# A nanobody on an ArsR family regulator

The starting design is a 114-residue nanobody that sits across an acidic patch of an ArsR family transcriptional regulator from Actinomycetes, touching it with all three CDR loops and one framework residue.

Target sequence: MTPETSAGPGQAPHPRHALAPLLSSAVRLSIVAALAATDKAEFGYVRDLVEITDSALSKQISRLEEEGWVTVEKGQVGRRPRTWLRLTEAGTAAYRRHLAALAAIAGPLR

Starting nanobody: QVQLVESGGGLVQAEGSLRLSCLVSGDISSLYVIGWYRQAPGKQREFVARILSDGNTLYADSVRGRFTISKDNSKKTLYLQMGSLQPEDTAVYYCRLASFYEYWGQGTQVTVSS

In silico complex, binder last:
Amino acid sequence: MTPETSAGPGQAPHPRHALAPLLSSAVRLSIVAALAATDKAEFGYVRDLVEITDSALSKQISRLEEEGWVTVEKGQVGRRPRTWLRLTEAGTAAYRRHLAALAAIAGPLR
Amino acid sequence: QVQLVESGGGLVQAEGSLRLSCLVSGDISSLYVIGWYRQAPGKQREFVARILSDGNTLYADSVRGRFTISKDNSKKTLYLQMGSLQPEDTAVYYCRLASFYEYWGQGTQVTVSS
């Protein structure tokens, strides 16, 4: 017999439950981290920073757009089209929550 | 804690229109995405459209220009207005809400006859 908790010693749920499944991909985590560092970033900058191809980044951005974490703006610098990427408020919150969960899982470093 | 109920599906002729509704019940945070996915027989579920809490929209290429997503916050209802329907739009349409957790409705069937 194991009654659920009344003598709760104040235990919180295990921190892994706060991880965002979409950020279990190291590539998506790297993209989101790059965007969290700025208001917006140009597509090619993010591509080169995370060291992936145009098509790979485009696919990842599409998945992040569907989730509502990234928005895409088209524009121009001079005569060249530019694609700008921005982390939304929801994406920022998910990223910060994910990092906090990872830190809690890891615990203090020895 | 959150429930989603789709309605408005049915049988319609090609080039016809339908409006789907998704009623949201329960408490949701102010930061969420809500949208529509669809699954045709024998195919994987695919993205159709979503709307953010601030009103920003995104559409799959296959539906852009024909479908319009909208929401009415006072009625806690998401809409998908589908125009110029084609047989390839035949699918079960699902409402999805994601915030901290992901929630799906049960789906509503849309059948477009040629």

Numbering runs sequentially along each chain, without an antibody scheme. Every structure and every effect on binding described here comes from prediction, and none from measurement.

The patch is the target's Glu65, Glu66 and Glu67, a helical stretch followed by Gly68 in a loop. From the nanobody's CDR2, Arg50 hydrogen-bonds to the Glu65 backbone and rests against Glu66, Leu58 lies on Glu65, and Leu52 covers Gly68. Framework Phe47 also meets Glu66. In CDR1, Val33 touches Glu67 and Leu31 reaches Glu89. CDR3 contributes a salt bridge from Arg96 to Glu67, while its Phe100 lies against the target's Ala18 and Arg97.

Each step makes several substitutions in the nanobody, starting from the best design so far and being compared with it.

## CDR3 and the acidic patch

The first step changes leucine 52 to asparagine, arginine 96 to tyrosine and phenylalanine 100 to aspartate. The old side chains cover the target's Gly68, pair with Glu67, and lie on Ala18 and Arg97, respectively. This is expected to hurt binding badly, and the nanobody no longer has a reliable placement. Trading a positive charge for a negative one near an acidic surface is a plausible cause, though two hydrophobic side chains disappear as well.

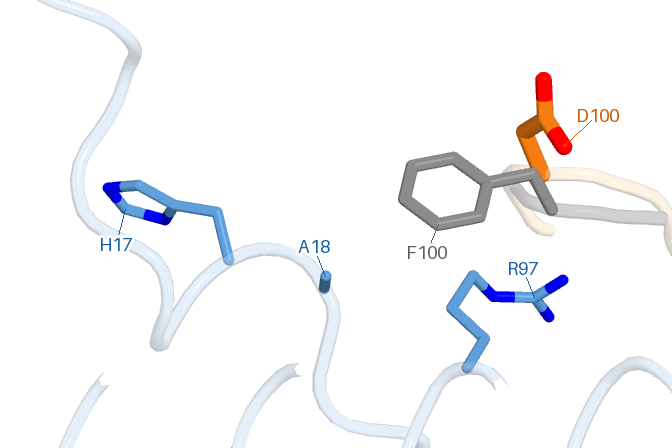
Phenylalanine 100 to aspartate, overlaid on the earlier pose, with the old side chain gray, the new one orange and the target's His17, Ala18 and Arg97 blue. Each close-up shows one of several predicted models, with close polar atoms joined by dashes; only those that persist from model to model count as bonds in the text.

Next come arginine 50 to serine, leucine 58 to phenylalanine and phenylalanine 100 to tyrosine. Arg50 and Leu58 both engage the target's Glu65, and Phe100 meets Ala18 and Arg97. The combination is expected to hurt severely. With the pose uncertain there are no new contacts to read, but serine is probably too short to replace arginine's hydrogen bond.

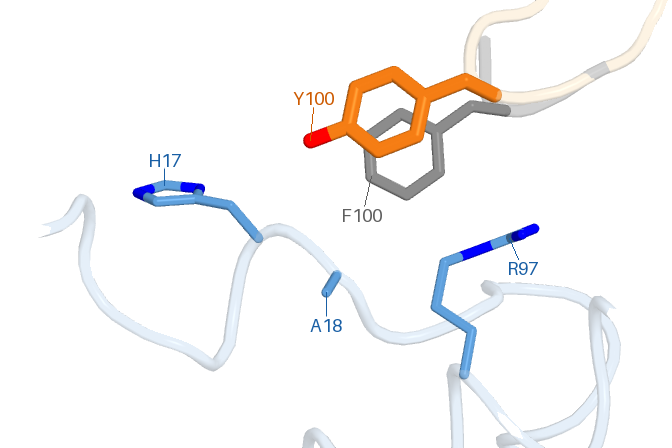
Phenylalanine 100 to tyrosine, overlaid on the earlier pose near the target's His17, Ala18 and Arg97.

Leucine 31 to phenylalanine, at the contact with the target's Glu89, is tried with arginine 50 to lysine at Glu65 and Glu66, and phenylalanine 100 to glutamine at Ala18 and Arg97. These are expected to hurt a great deal, leaving no convincing complex. Lysine keeps the charge but lacks arginine's flat guanidinium group, which may matter, although either other substitution could be responsible.

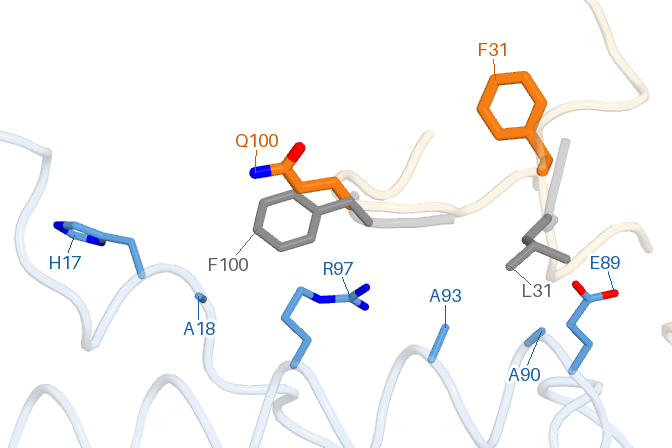
Phenylalanine 100 to glutamine and leucine 31 to phenylalanine, overlaid on the earlier pose near the target's Ala18, Arg97 and Glu89.

Valine 33 to leucine and arginine 50 to tyrosine alter two residues that together touch all three glutamates of the patch. The pair is expected to hurt heavily, and the docking becomes uncertain. Extra bulk at one position and lost charge at the other could both contribute.

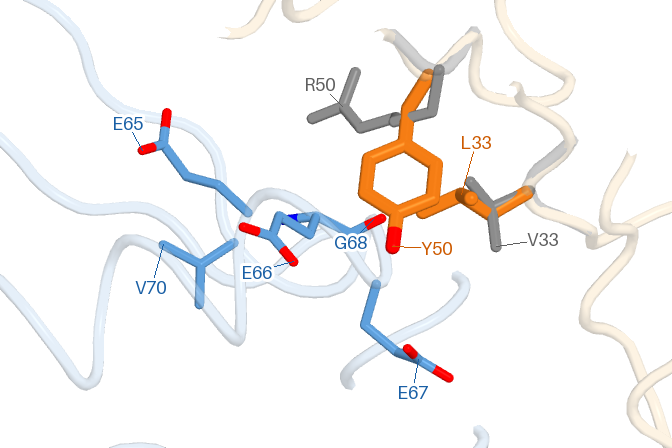
Arginine 50 to tyrosine and valine 33 to leucine, overlaid on the earlier pose beside the target's Glu65 to Gly68.

The following step makes leucine 58 to valine, on the target's Glu65, and phenylalanine 100 to proline, on Ala18 and Arg97. It is expected to hurt greatly, with no dependable pose. Both replacements offer less packing surface, and proline may also reshape the loop at a point of contact.

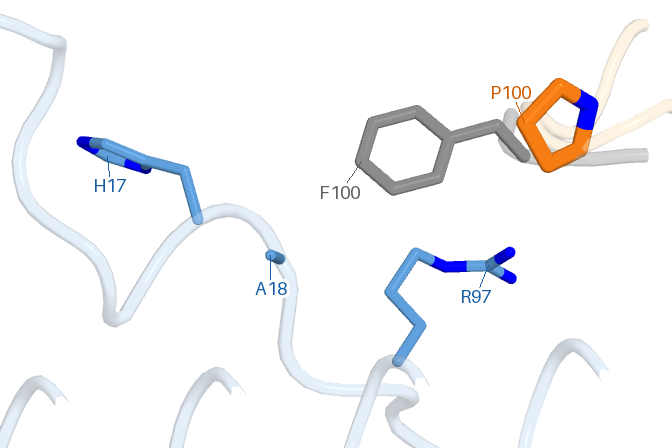
Phenylalanine 100 to proline, overlaid on the earlier pose near the target's His17, Ala18 and Arg97.

## CDR1 and CDR2 around the target's Gly68

Arginine 50 to serine returns, now with leucine 52 to methionine. The original residues span the target's Glu65, Glu66 and Gly68. Together the changes are expected to hurt badly, and no binding mode stands out. Methionine is a fairly mild replacement for leucine, so suspicion falls mainly on the missing arginine.

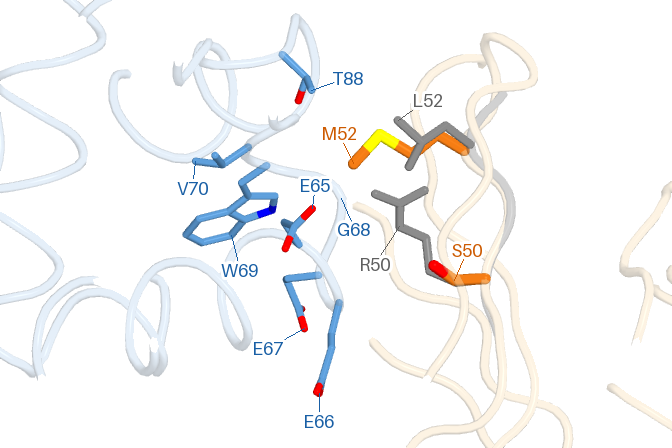
Leucine 52 to methionine and arginine 50 to serine, overlaid on the earlier pose around the target's Glu65 to Gly68.

Three leucines change at once: leucine 31 to isoleucine, leucine 52 to valine and leucine 58 to isoleucine. They lie on the target's Glu89, Gly68 and Glu65, respectively. The step is expected to hurt severely, and the placement is lost. All three stay hydrophobic but now branch closer to the backbone, which suggests that shape matters at one or more of these sites.

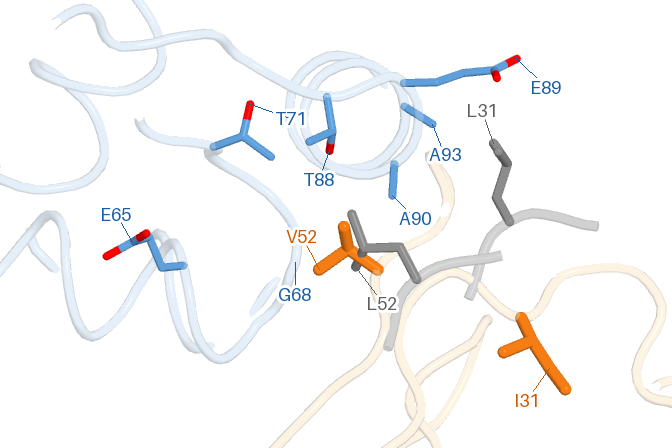
Leucine 31 to isoleucine and leucine 52 to valine, overlaid on the earlier pose near the target's Glu89 and Gly68.

Valine 33 to aspartate, against the target's Glu67, is paired with phenylalanine 100 to tryptophan, against Ala18 and Arg97. This is expected to hurt by a wide margin, with no trustworthy complex. Aspartate would put a negative charge beside a glutamate, and the larger ring may add a problem of fit.

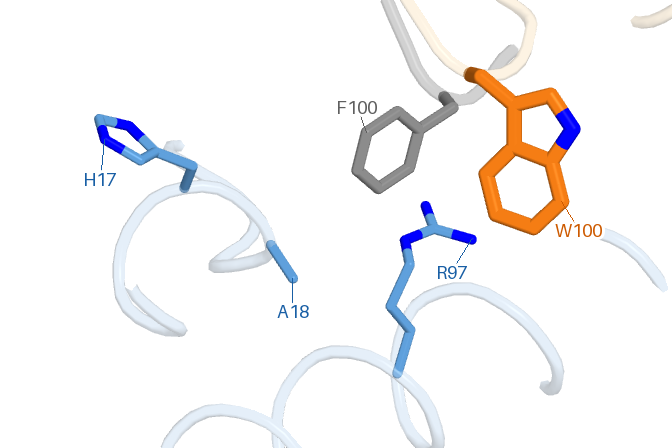
Phenylalanine 100 to tryptophan, overlaid on the earlier pose near the target's His17, Ala18 and Arg97.

Valine 33 to leucine and leucine 52 to isoleucine modify the neighboring contacts with the target's Glu67 and Gly68. Modest as they are chemically, they are expected to hurt greatly, and the pose is unreliable. The longer side chain at 33 may lack room, but this pair cannot establish that.

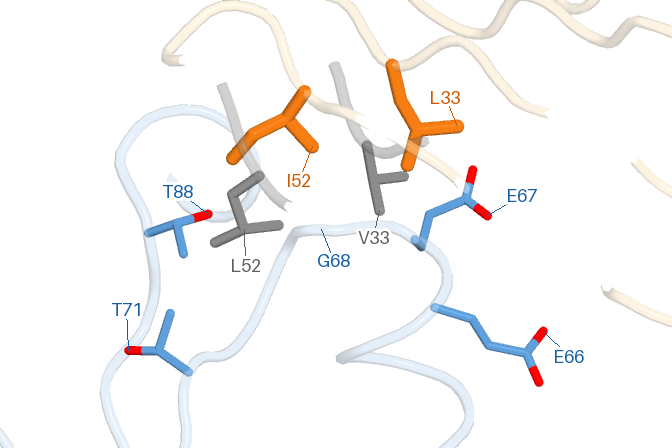
Valine 33 to leucine and leucine 52 to isoleucine beside the target's Glu67 and Gly68.

Another step combines valine 33 to isoleucine, asparagine 56 to isoleucine and leucine 58 to phenylalanine. Val33 touches the target's Glu67 and Leu58 its Glu65, while Asn56 has no consistent partner. The set is expected to hurt heavily and gives no clear docking. Both contacting side chains grow, so crowding is one possible reason.

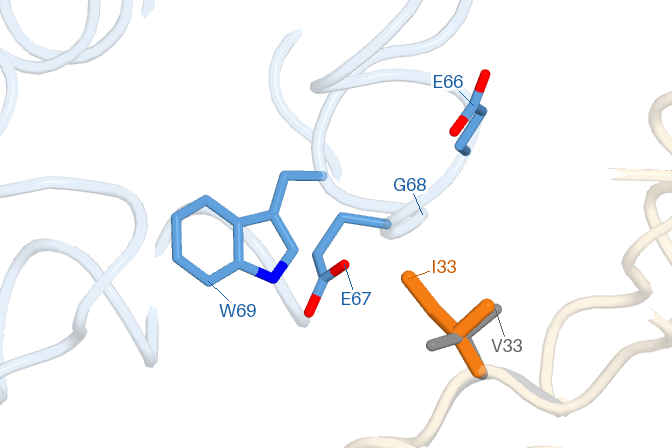
Valine 33 to isoleucine, overlaid on the earlier pose beside the target's Glu66, Glu67 and Gly68.

Leucine 31 to isoleucine, valine 33 to arginine and arginine 50 to asparagine affect the contacts with the target's Glu89, Glu67, and Glu65 and Glu66, in that order. They are expected to hurt badly, leaving the orientation unresolved. Net charge is unchanged, so the position of the charge and the shape of the side chains seem to count too.

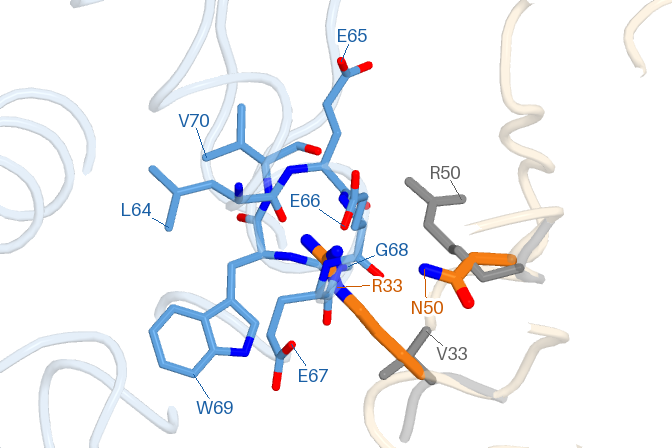
Valine 33 to arginine and arginine 50 to asparagine, overlaid on the earlier pose along the target's Glu65 to Gly68.

Arginine 50 to asparagine is then tried with leucine 52 to proline and serine 99 to isoleucine. The first two positions engage the target's Glu65, Glu66 and Gly68, and Ser99 only grazes Arg97. This variant is expected to hurt severely and has no credible pose. Besides the loss of arginine's reach, proline removes a backbone NH and could distort CDR2.

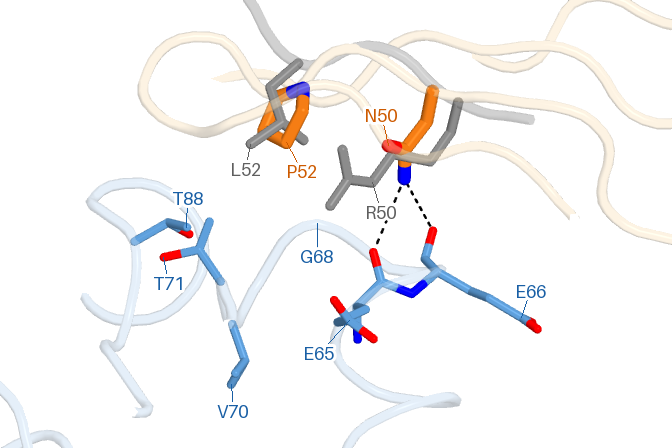
Arginine 50 to asparagine and leucine 52 to proline near the target's Glu65, Glu66 and Gly68.

Valine 33 to lysine comes with asparagine 56 to serine and phenylalanine 100 to leucine. Val33 sits on the target's Glu67, Asn56 makes no regular contact, and Phe100 meets Ala18 and Arg97. The changes are expected to hurt a great deal, again without a settled placement. Lysine might seem a natural partner for glutamate, but it may be too long here, and the aromatic ring at 100 is lost too.

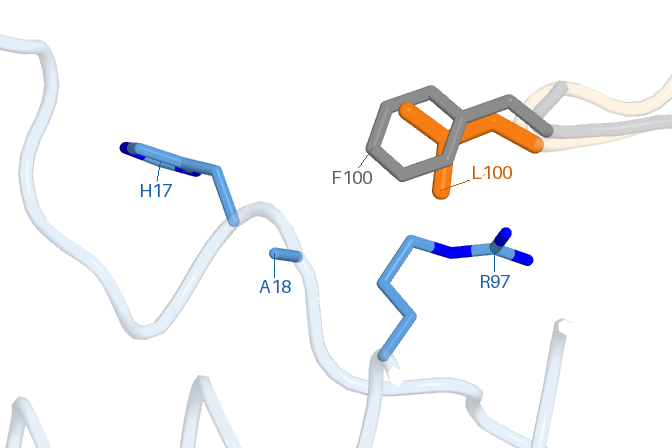
Phenylalanine 100 to leucine, overlaid on the earlier pose near the target's His17, Ala18 and Arg97.

Leucine 52 to isoleucine, over the target's Gly68, is now combined with threonine 57 to isoleucine, at a position with no stable target contact. The pair is expected to help, and this becomes the best design so far. Ile52 still covers Gly68 and Ile57 finds no partner, so the contacts do not explain the gain. Since isoleucine can work at 52, its earlier pairing with leucine at 33 probably suffered from that leucine, unless Ile57 is compensating here.

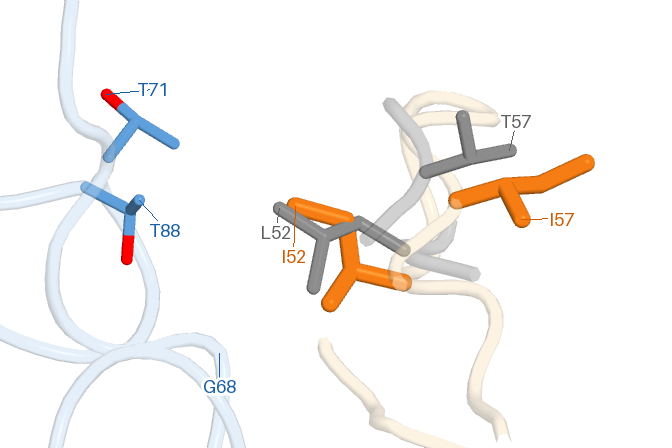
Leucine 52 to isoleucine and threonine 57 to isoleucine near the target's Gly68, Thr71 and Thr88.

With Ile52 and Ile57 carried forward, the next substitutions are serine 29 to aspartate, arginine 50 to tryptophan and leucine 58 to tyrosine. Ser29 has no steady partner, Arg50 bonds to the target's Glu65 backbone, and Leu58 lies on that same glutamate. The step is expected to hurt greatly, and the pose becomes doubtful. Two large rings may crowd Glu65, and the nanobody also becomes more negative.

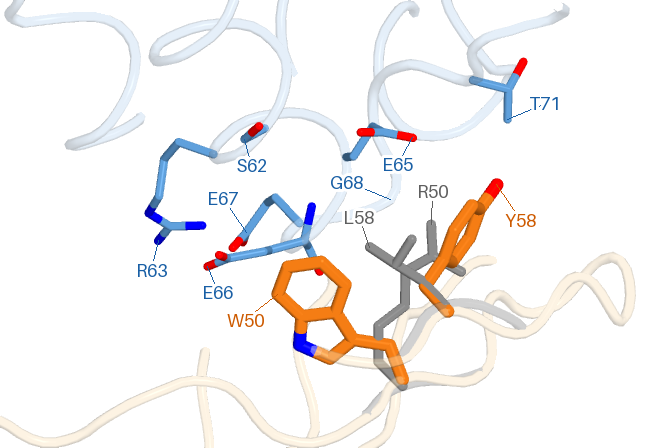
Leucine 58 to tyrosine and arginine 50 to tryptophan, overlaid on the earlier pose around the target's Glu65.

## The CDR3 and CDR1 edges of the interface

Phenylalanine 100 to tyrosine is paired with tyrosine 101 to glutamate. In the best design so far, Phe100 rests on the target's Arg97 and Tyr101 has no lasting contact. The substitutions are expected to make little difference, and they are not kept. Tyr100 stays on Arg97, and Glu101 gains no partner. Either ring can presumably lie against the arginine, which suggests that Tyr100 was not the main trouble in the second step.

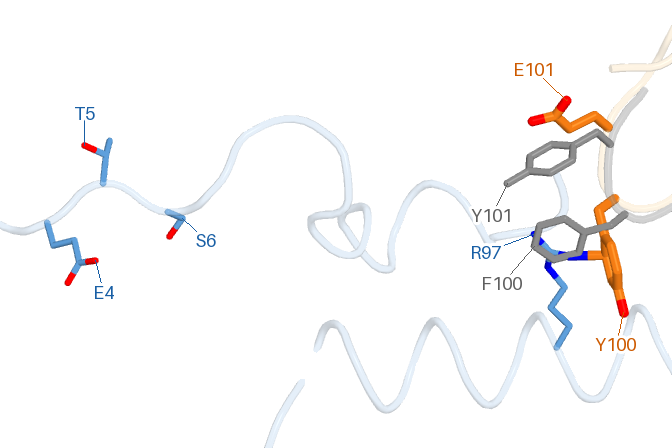
Phenylalanine 100 to tyrosine and tyrosine 101 to glutamate, with the target's Arg97, Glu4, Thr5 and Ser6.

Arginine 50 to leucine and alanine 98 to proline replace the hydrogen-bond donor to the target's Glu65 and a residue that just brushes Glu67. They are expected to hurt severely, with no well-defined complex. Leucine's side chain cannot make that bond, and proline may constrain CDR3 unfavorably.

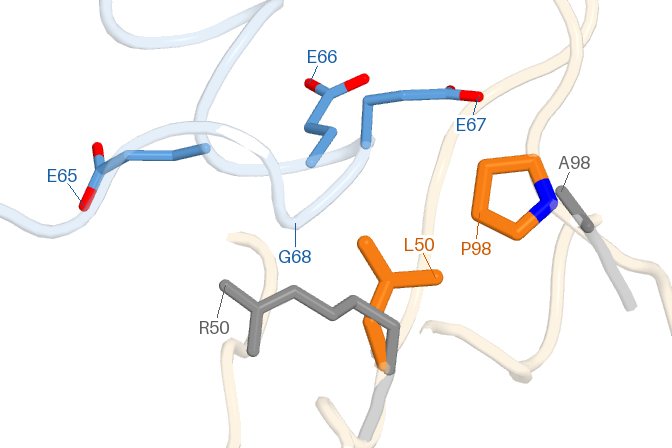
Arginine 50 to leucine and alanine 98 to proline, overlaid on the earlier pose beside the target's Glu65 to Gly68.

Phenylalanine 100 to glutamate, on the target's Arg97, is tried with tyrosine 101 to threonine, which has no regular partner. This is expected to hurt, though the nanobody stays docked. Glu100 touches Arg97 without forming a salt bridge, and Thr101 makes no steady contact. A ring seems to suit this spot better than an opposite charge, although threonine may share in the loss.

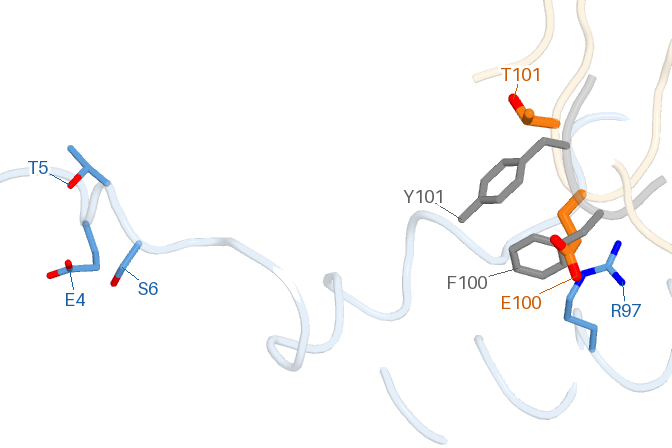
Phenylalanine 100 to glutamate and tyrosine 101 to threonine, with the target's Arg97, Glu4, Thr5 and Ser6.

Leucine 31 to valine, isoleucine 34 to leucine and tyrosine 101 to proline are made together. Leu31 now lies on the target's Glu89 and Ala90, while the other two make no consistent contact. The step is expected to help greatly, and all three substitutions are kept. Val31 holds the same partners, and Leu34 and Pro101 still have none, but the pose shifts. The nanobody's Val33 moves from Glu67 to Gly68, Arg50 also reaches Gly68, and Asn56 meets the target's strand at Thr71. A smaller residue at 31 may let the nanobody settle differently, or the other two may adjust its loops; their effects cannot be separated.

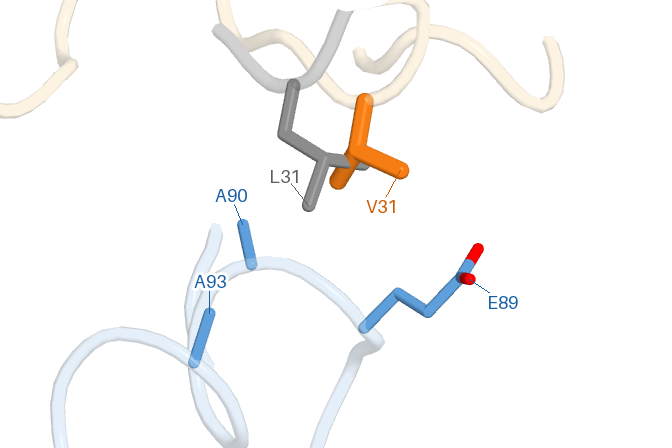
Leucine 31 to valine beside the target's Glu89, Ala90 and Ala93.

## What the target asks of a binder

That variant is the best overall, with a confidently modelled interface and far better predicted binding than the start. It carries Val31, Leu34, Ile52, Ile57 and Pro101.

Final nanobody: QVQLVESGGGLVQAEGSLRLSCLVSGDISSVYVLGWYRQAPGKQREFVARIISDGNILYADSVRGRFTISKDNSKKTLYLQMGSLQPEDTAVYYCRLASFPEYWGQGTQVTVSS

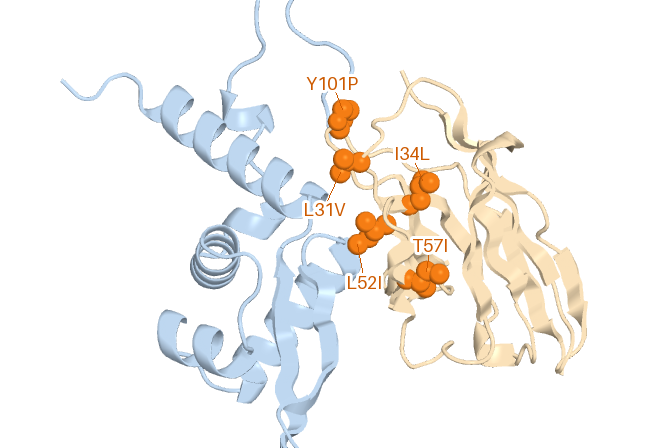
The final complex, with the target pale blue, the nanobody pale orange and side chains that differ from the start as orange spheres.

The predictions favor two arginines facing the acidic patch, with Arg50 bonded to the target's Glu65 backbone and Arg96 paired with Glu67. Every variant lacking Arg50 loses its pose, even with lysine there, though each has other substitutions too. The case for Arg96 rests on its persistent salt bridge and one combined step.

Around them, the favored side chains are hydrophobic and closely fitted. The target's Gly68 has no side chain, leaving a surface that the nanobody's Val33 and Ile52 can approach closely. Leu58 and Phe47 cover Glu65 and Glu66, and Asn56 meets Thr71. At the edges, the models favor a compact Val31 on the target's Glu89 and Ala90, and an aromatic residue at 100, where phenylalanine touches His17, Ala18 and Arg97.

The predictions argue against replacing Arg50, enlarging or charging position 33, reshaping Leu58, or making position 100 acidic, though all these warnings come from combined substitutions. Both predicted gains pair a subtle hydrophobic swap at a contact with changes at positions that make no steady contact, so those supporting positions also deserve attention.